A minibinder for a UPF0102 protein, swap by swap

The surface our binder covers is one face of a helix and a short strand and loop beside it, a patch that mixes hydrophobic and charged side chains. It belongs to the UPF0102 protein EAX62_08710 from Propionibacteriaceae. Nothing here is measured in a lab: both the structures and the effects of the swaps are computed.

The target sequence: MAINQRAAALGVHGEDIAAAHLETLGWRIIERNWRCPAGELDIIAWDEAARAIVFVEVKSRSSTAFGDPLEAITWRKQAKLRELATLWLRVTTPRVRNIRLDAMGVLLPRGGQPEVTHVRGIGA

The starting binder, 65 residues long: MSREEEKEIQFFKFVLMILRYLKERNIDIEDFRREFPSIYAYLKEELKKRGIDFDKLFEAFMKLR

Each design is made from, and compared with, the best one so far, which we call the template. Target residues are always marked as such, and all others are the binder's.

F14 lies against target C36, P37, A38 and L87, and loop residue F36 against target E83 and T86. F11 grazes target P37, and E35 target E83. Do F to M at positions 11 and 14, E to P at position 35 and F to V at position 36 make a better or a worse binder? A far worse one, the prediction says, with no reliable placement on the target. Losing aromatic rings may leave gaps, and proline may disturb helix 2.

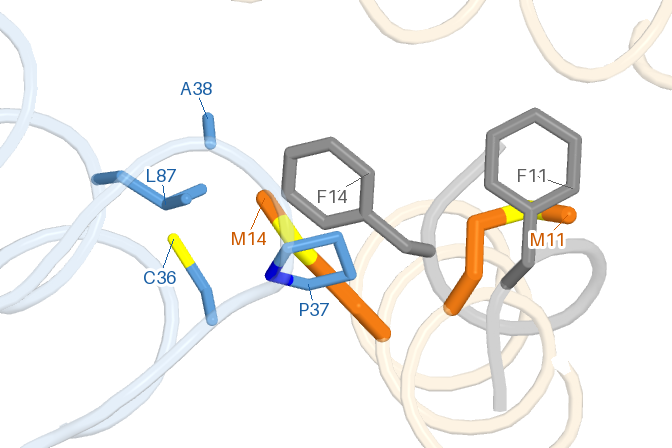
F to M at positions 11 and 14, old side chains gray and new ones orange, with target C36, P37, A38 and L87 in blue. Here and below, any dashes link polar atoms that lie close in one sampled model; some don't hold up in repeat predictions, and the text doesn't count them.

E24 forms a salt bridge with target R90, while S38 touches target K80 and hydrogen-bonds to target E83. K44 and F58 have no steady target partner. Do E to S at position 24, S to V at position 38, K to V at position 44 and F to R at position 58 weaken or strengthen the modelled association? They do neither. V38 packs against target E83 and keeps the backbone hydrogen bond. The side-chain bonds of positions 24 and 38 go, as does Y42's bond to target P37. New contacts may compensate: I18 meets target L87, and R25 and E35 bond to target R90. The template stays.

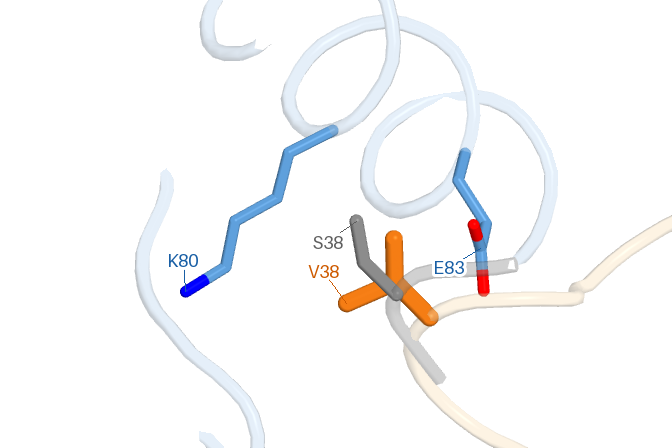
S to V at position 38, with target K80 and E83.

Is it bad news to make E to S at position 24, F to S at position 36 and K to A at position 56, given that E24 pairs with target R90, F36 covers target E83 and T86, and K56 holds nothing on the target? Yes, predicted binding suffers, and the pose becomes uncertain. Since S24 was just tolerated, suspicion falls on losing the ring at 36.

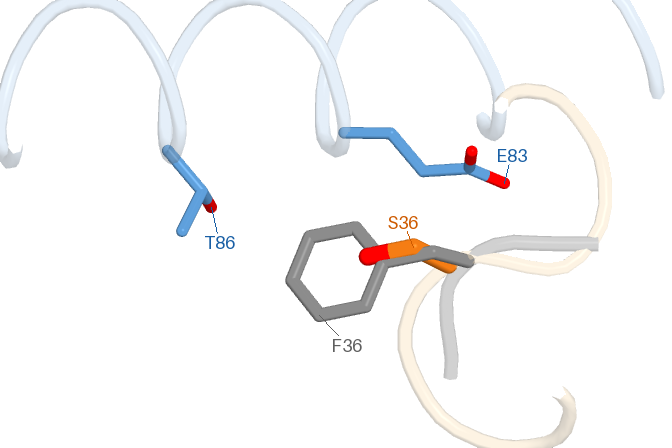
F to S at position 36, with target E83 and T86.

Along helix 1, F11 skims target P37, F14 spans the target's loop and helix, and Y21 leans on target R90. Would F to Y at position 11, F to I at position 14 and Y to F at position 21 bind better or worse than the template? Far worse, as computed, and no clear pose emerges. Branched isoleucine may be a poor substitute for a flat ring, though no swap is isolated here.

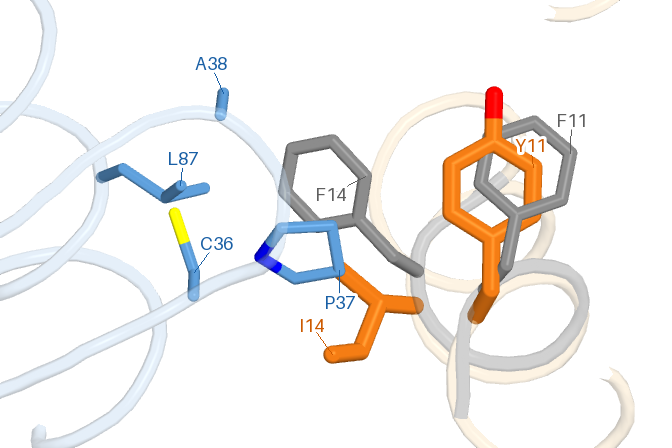
F to I at position 14 and F to Y at position 11, overlaid on the template's pose, with target C36, P37, A38 and L87.

Y42, in helix 3, rests on target P37 and A38 and hydrogen-bonds to the former's backbone. E24 and S38 hold target R90 and E83. If we make E to F at position 24, S to P at position 38 and Y to L at position 42, do we lose affinity? Yes, predicted affinity falls steeply. The new contacts cannot be trusted, but none of these side chains can hydrogen-bond, which is a plausible cause.

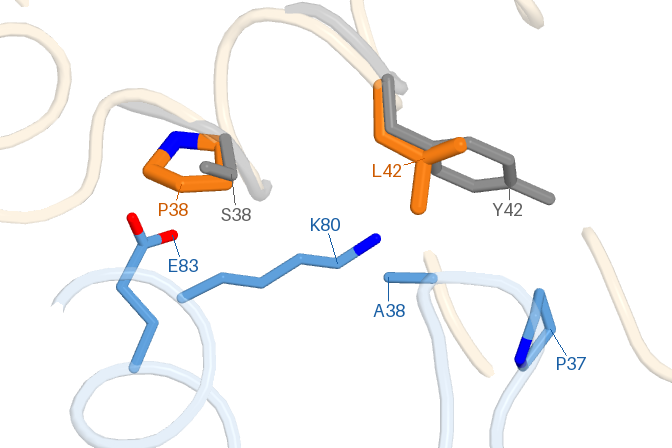
Y to L at position 42 and S to P at position 38, overlaid on the template's pose, with target P37, A38, K80 and E83.

F14 and Y42 share the target's loop, I18 brushes target L87, and E24 reaches target R90. Would ordering F to I at position 14, I to V at position 18, E to P at position 24 and Y to F at position 42 give us a better binder? No, we expect a far worse one, with no settled pose. Proline may bend helix 1, on top of the loss of F14's ring and Y42's hydroxyl.

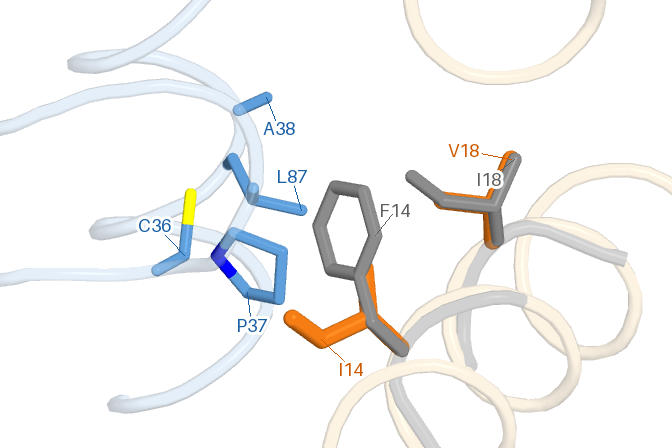
F to I at position 14 and I to V at position 18, overlaid on the template's pose, with target C36, P37, A38 and L87.

Y21 meets target R90, while F36, S38 and, faintly, E35 meet target E83. How would you judge Y to P at position 21, E to D at position 35, F to Y at position 36 and S to N at position 38: better or worse? Much worse in the prediction, which cannot place the binder securely. Proline inside helix 1 is one suspect, and crowding near target E83 another.

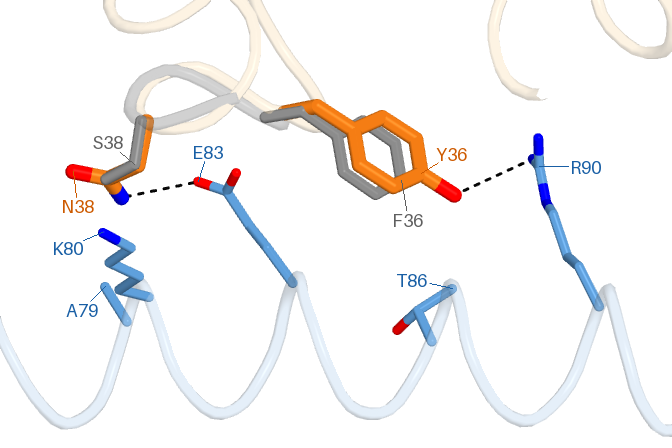
S to N at position 38 and F to Y at position 36, with target A79, K80, E83, T86 and R90.

Q10 only grazes target P37, and neither I27, in a loop, nor K63, in helix 4, engages the target. Do Q to E at position 10, I to E at position 27 and K to R at position 63 weaken or strengthen the association? They are predicted to strengthen it, and this design becomes the template. E10 still grazes and R63 stays free, but E27 and E35 now form salt bridges with target R90. F36 also gains target L87, and I39 target A38. Negative charge around the arginine probably helps, although the three swaps arrive together.

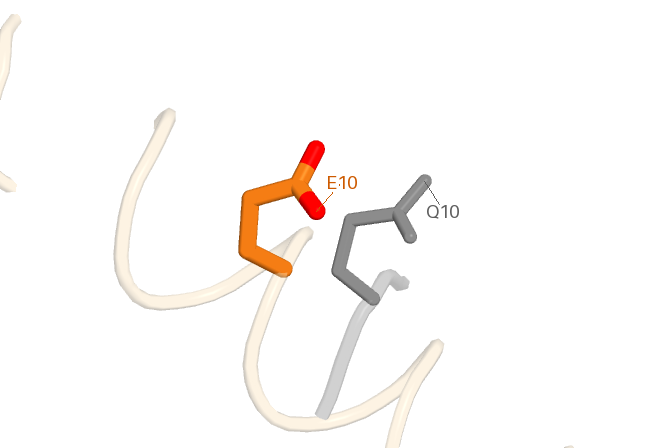
Q to E at position 10, with no target residue close enough to draw.

Y21 now hydrogen-bonds to target R90, with the like-charged R25 nearby. S38 bonds to target E83, and E30 has no target partner. Do Y to V at position 21, R to F at position 25, E to D at position 30 and S to E at position 38 spell trouble? Yes, computed binding suffers badly, leaving no dependable pose. E38 may repel target E83, and valine offers the arginine no polar partner.

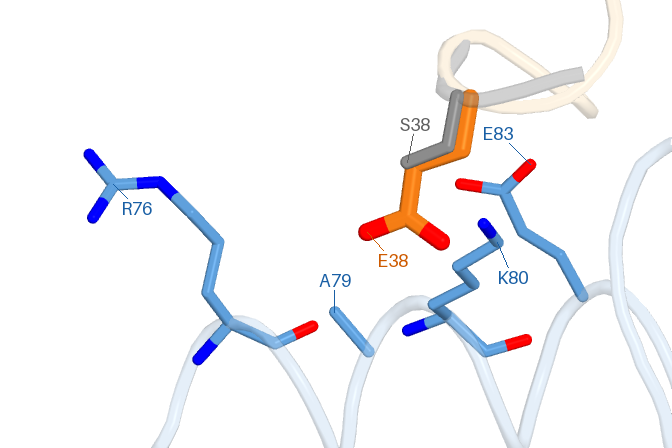
S to E at position 38, overlaid on the template's pose, with target R76, A79, K80 and E83.

I39 nestles against target A38 and E83, Y42 against the target's loop, and Y21 against target R90. Would Y to K at position 21, I to E at position 39 and Y to D at position 42 bind better or worse? Far worse than the template, by prediction, with the pose unresolved. Lysine near target R90 and glutamate near target E83 would both bring like charges together, and aspartate probably cannot replace a ring's packing.

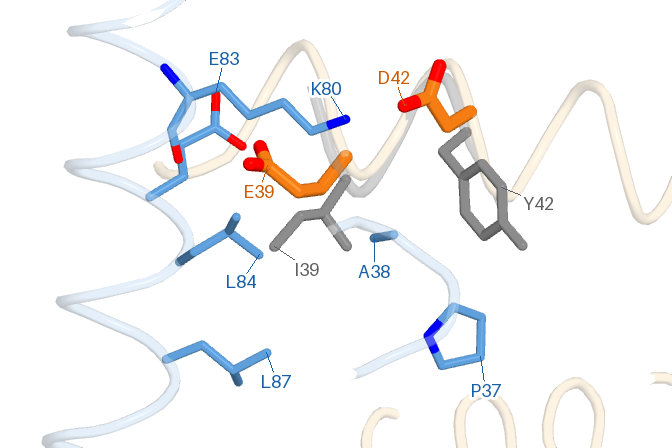
I to E at position 39 and Y to D at position 42, overlaid on the template's pose, with target P37, A38, E83 and L87.

F14 and F36 both press on target L87, among other partners, and E35 pairs with target R90. If we make F to L at positions 14 and 36 and E to K at position 35, do we lose affinity? Yes, modelled affinity drops sharply, and no convincing arrangement remains. Hydrophobicity without the ring shape may be insufficient, or the reversed charge may be to blame.

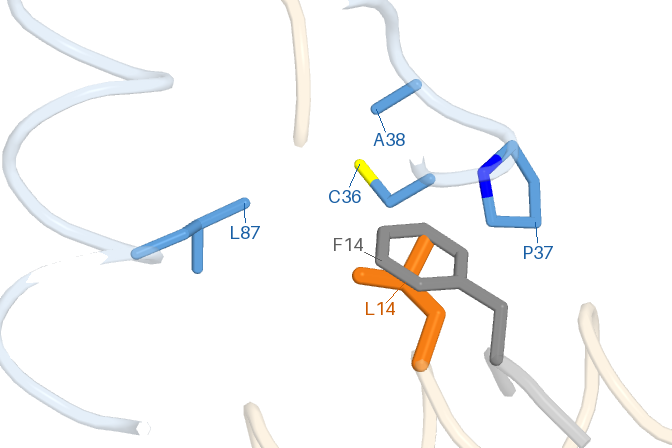
F to L at position 14, with target C36, P37, A38 and L87.

Y21 bonds to target R90 and S38 to target E83, while F54 and F61, in helix 4, lie outside the interface. Would ordering Y to D at position 21, S to T at position 38, F to P at position 54 and F to L at position 61 get us a better binder? Yes, a far better one is predicted, and it becomes the template. D21 forms a salt bridge with target R90, against which R25 and F36 now also pack. T38 keeps serine's hydrogen bonds and touches target K80. Matching charge and threonine's extra methyl are plausible reasons, but the helix 4 swaps may contribute too.

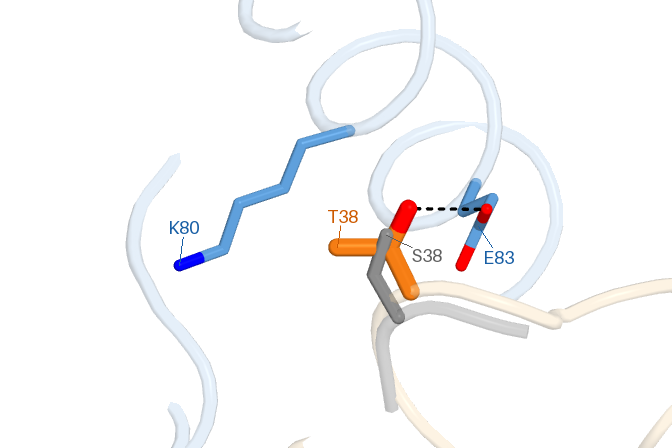
S to T at position 38, with target K80 and E83.

E8, D53 and M62 make no lasting contact with the target. Do E to D at position 8, D to N at position 53 and M to K at position 62 give a better or a worse binder? Neither: predicted binding stays comparable, and we keep the template. The new residues also miss the target, which probably explains the tolerance.

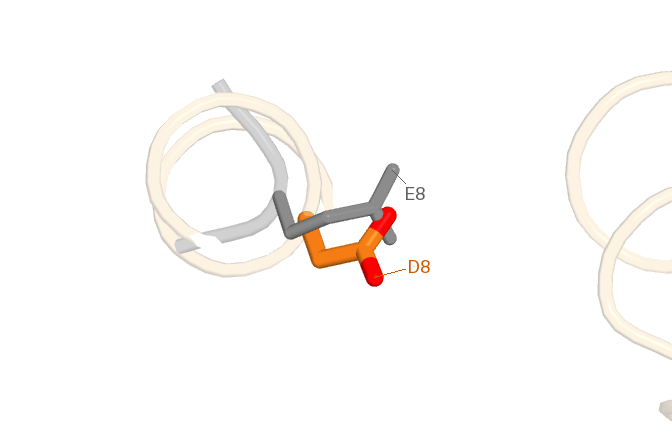
E to D at position 8, with no target residue close enough to draw.

M17 lies on target L87 and V91, R25 hydrogen-bonds to the backbone of target R90, and the binder's own P37 sits against target E83. Do M to L at position 17, R to W at position 25 and P to K at position 37 weaken or strengthen the association? They weaken it greatly, as modelled, and the placement is doubtful. Methionine's reach, arginine's hydrogen bond or proline's stiffening of the start of helix 3 could each be missed.

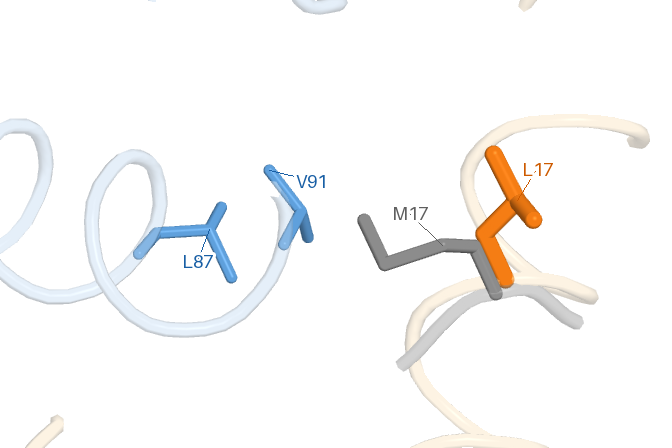
M to L at position 17, overlaid on the template's pose, with target L87 and V91.

In this template E24 no longer holds the target steadily, and D31 and I52 are also unengaged. Are E to S at position 24, D to E at position 31 and I to L at position 52 bad news for binding? No, the prediction is neutral, and the template stands. None gains a contact, and with D21 and E27 serving target R90, E24 seems dispensable.

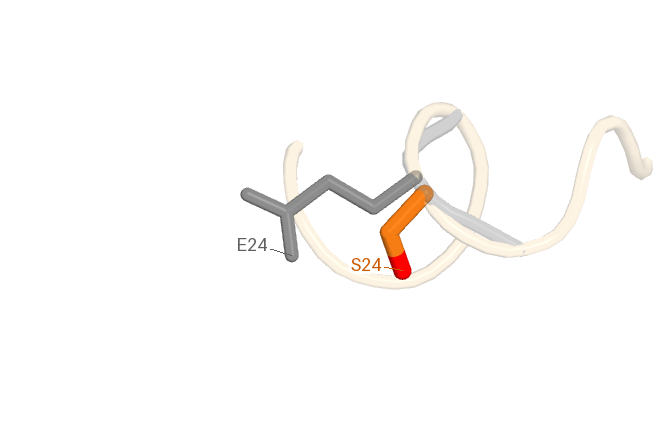
E to S at position 24, with no target residue close enough to draw.

R25 rests along target R90, while T38 and I39 both bond to target E83 and touch target K80 and A38 respectively. Would R to G at position 25, T to S at position 38 and I to M at position 39 bind better or worse? Far worse, the computation says, offering no credible pose. Glycine may loosen helix 1, and losing two branched side chains may spoil the fit around target E83.

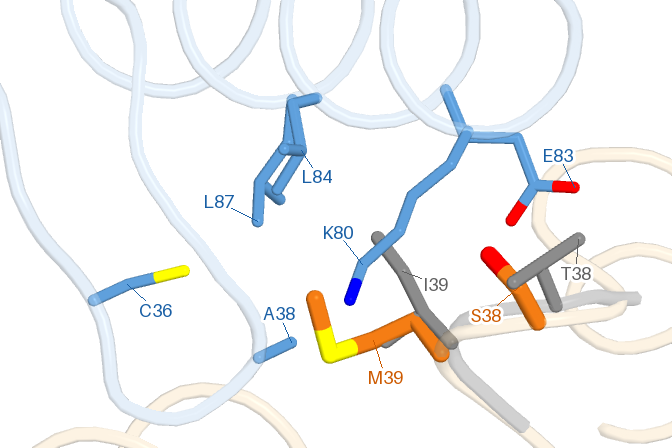
I to M at position 39 and T to S at position 38, overlaid on the template's pose, with target A38, K80, E83 and L87.

F11 brushes target P37, while R25 and E27 hold target R90 by its backbone and its charge. If we make F to Y at position 11, R to H at position 25 and E to D at position 27, do we lose affinity? Yes, predicted affinity falls a long way. Y11 still brushes, D27 keeps the salt bridge, and H25 still packs but loses the hydrogen bond to the target's backbone. That bond may matter, though the contacts hardly explain so large a drop.

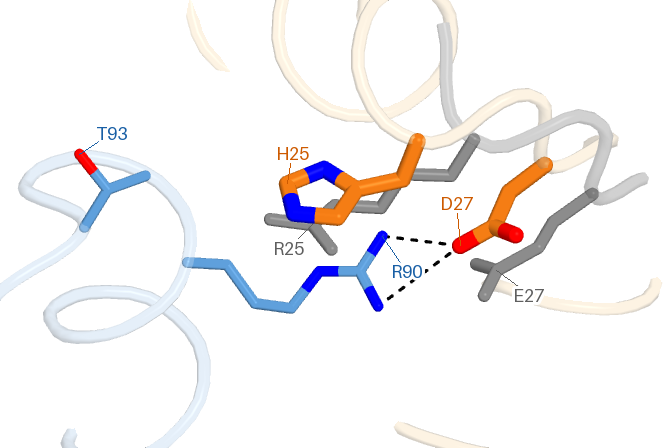
R to H at position 25 and E to D at position 27, with target R90 and T93.

None of E30, K44, F58 and R65 touches the target consistently. Would ordering E to D at position 30, K to V at position 44, F to R at position 58 and R to Q at position 65 give us a better binder? Yes, a better one is expected, and it becomes the template. The new residues have no steady target partners either, so the contacts do not explain the gain.

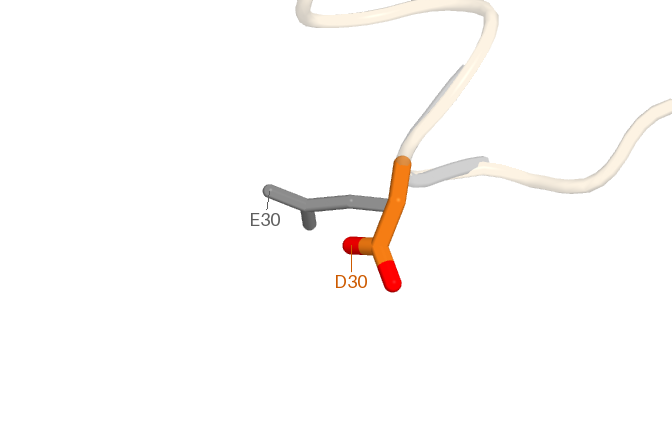
E to D at position 30, with no target residue close enough to draw.

F14 spans the target's loop and helix, D21 pairs with target R90, F36 covers target E83, T86, L87 and R90, and the binder's P37 meets target E83. Do F to L at position 14, D to Y at position 21, F to Y at position 36 and P to M at position 37 make the binder better or worse? Far worse, by prediction, with no trustworthy pose. Giving up a salt bridge while reshaping the central packing is the likely cost.

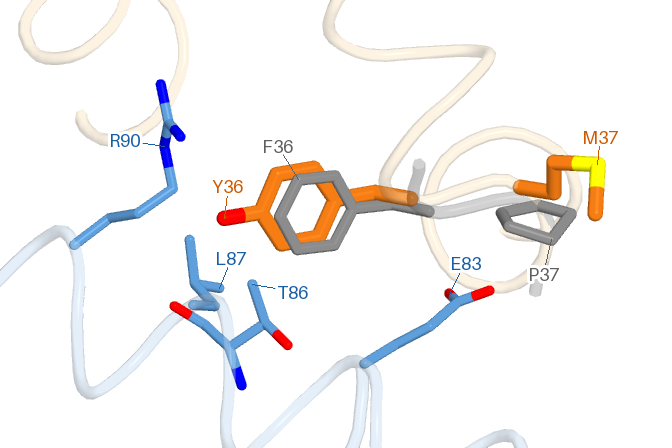
F to Y at position 36 and P to M at position 37, with target E83, T86, L87 and R90.

The best design overall carries E10, E27 and R63 from one step, D21, T38, P54 and L61 from another, and D30, V44, R58 and Q65 from a third. It is predicted to bind far better than the start, with a confidently modelled interface.

Its sequence: MSREEEKEIEFFKFVLMILRDLKERNEDIDDFRREFPTIYAYLVEELKKRGIDPDKLREALMRLQ

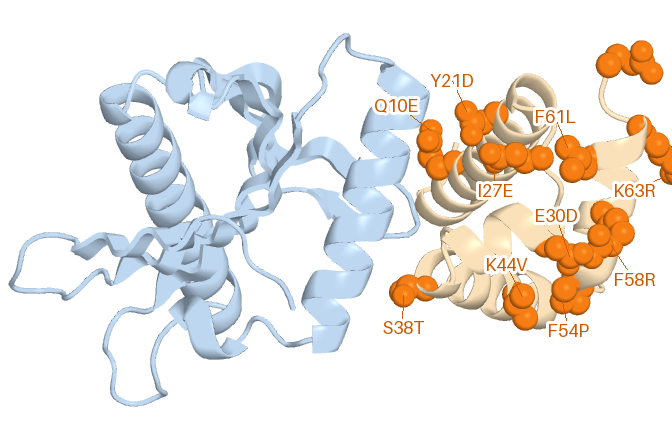
The whole final complex, target pale blue and binder pale orange, with side chains that differ from the start as orange spheres.

So what does this target want? The predictions favor a hydrophobic centre, with phenylalanine at 14 across target C36, P37, A38 and L87, methionine at 17 on target L87 and V91, and phenylalanine at 36 along the target's helix. Around target R90 they favor acids, aspartate at 21 and glutamate at 27, together with an arginine at 25 that reaches its backbone despite the like charge. Target E83 is best met by the start of helix 3, with proline at 37, a small hydroxyl-bearing threonine at 38 and isoleucine at 39. Tyrosine at 42 supplies both a ring and a hydrogen bond to the target's loop.

The predictions argue against proline in helix 1, acids beside target E83, and lysine at 21 or 35. Every design that replaces F14, F36 or Y42 fares worse, whereas designs that change only positions with little or no target contact hold level or improve. Because the swaps always come in groups, each preference for a single position remains an inference.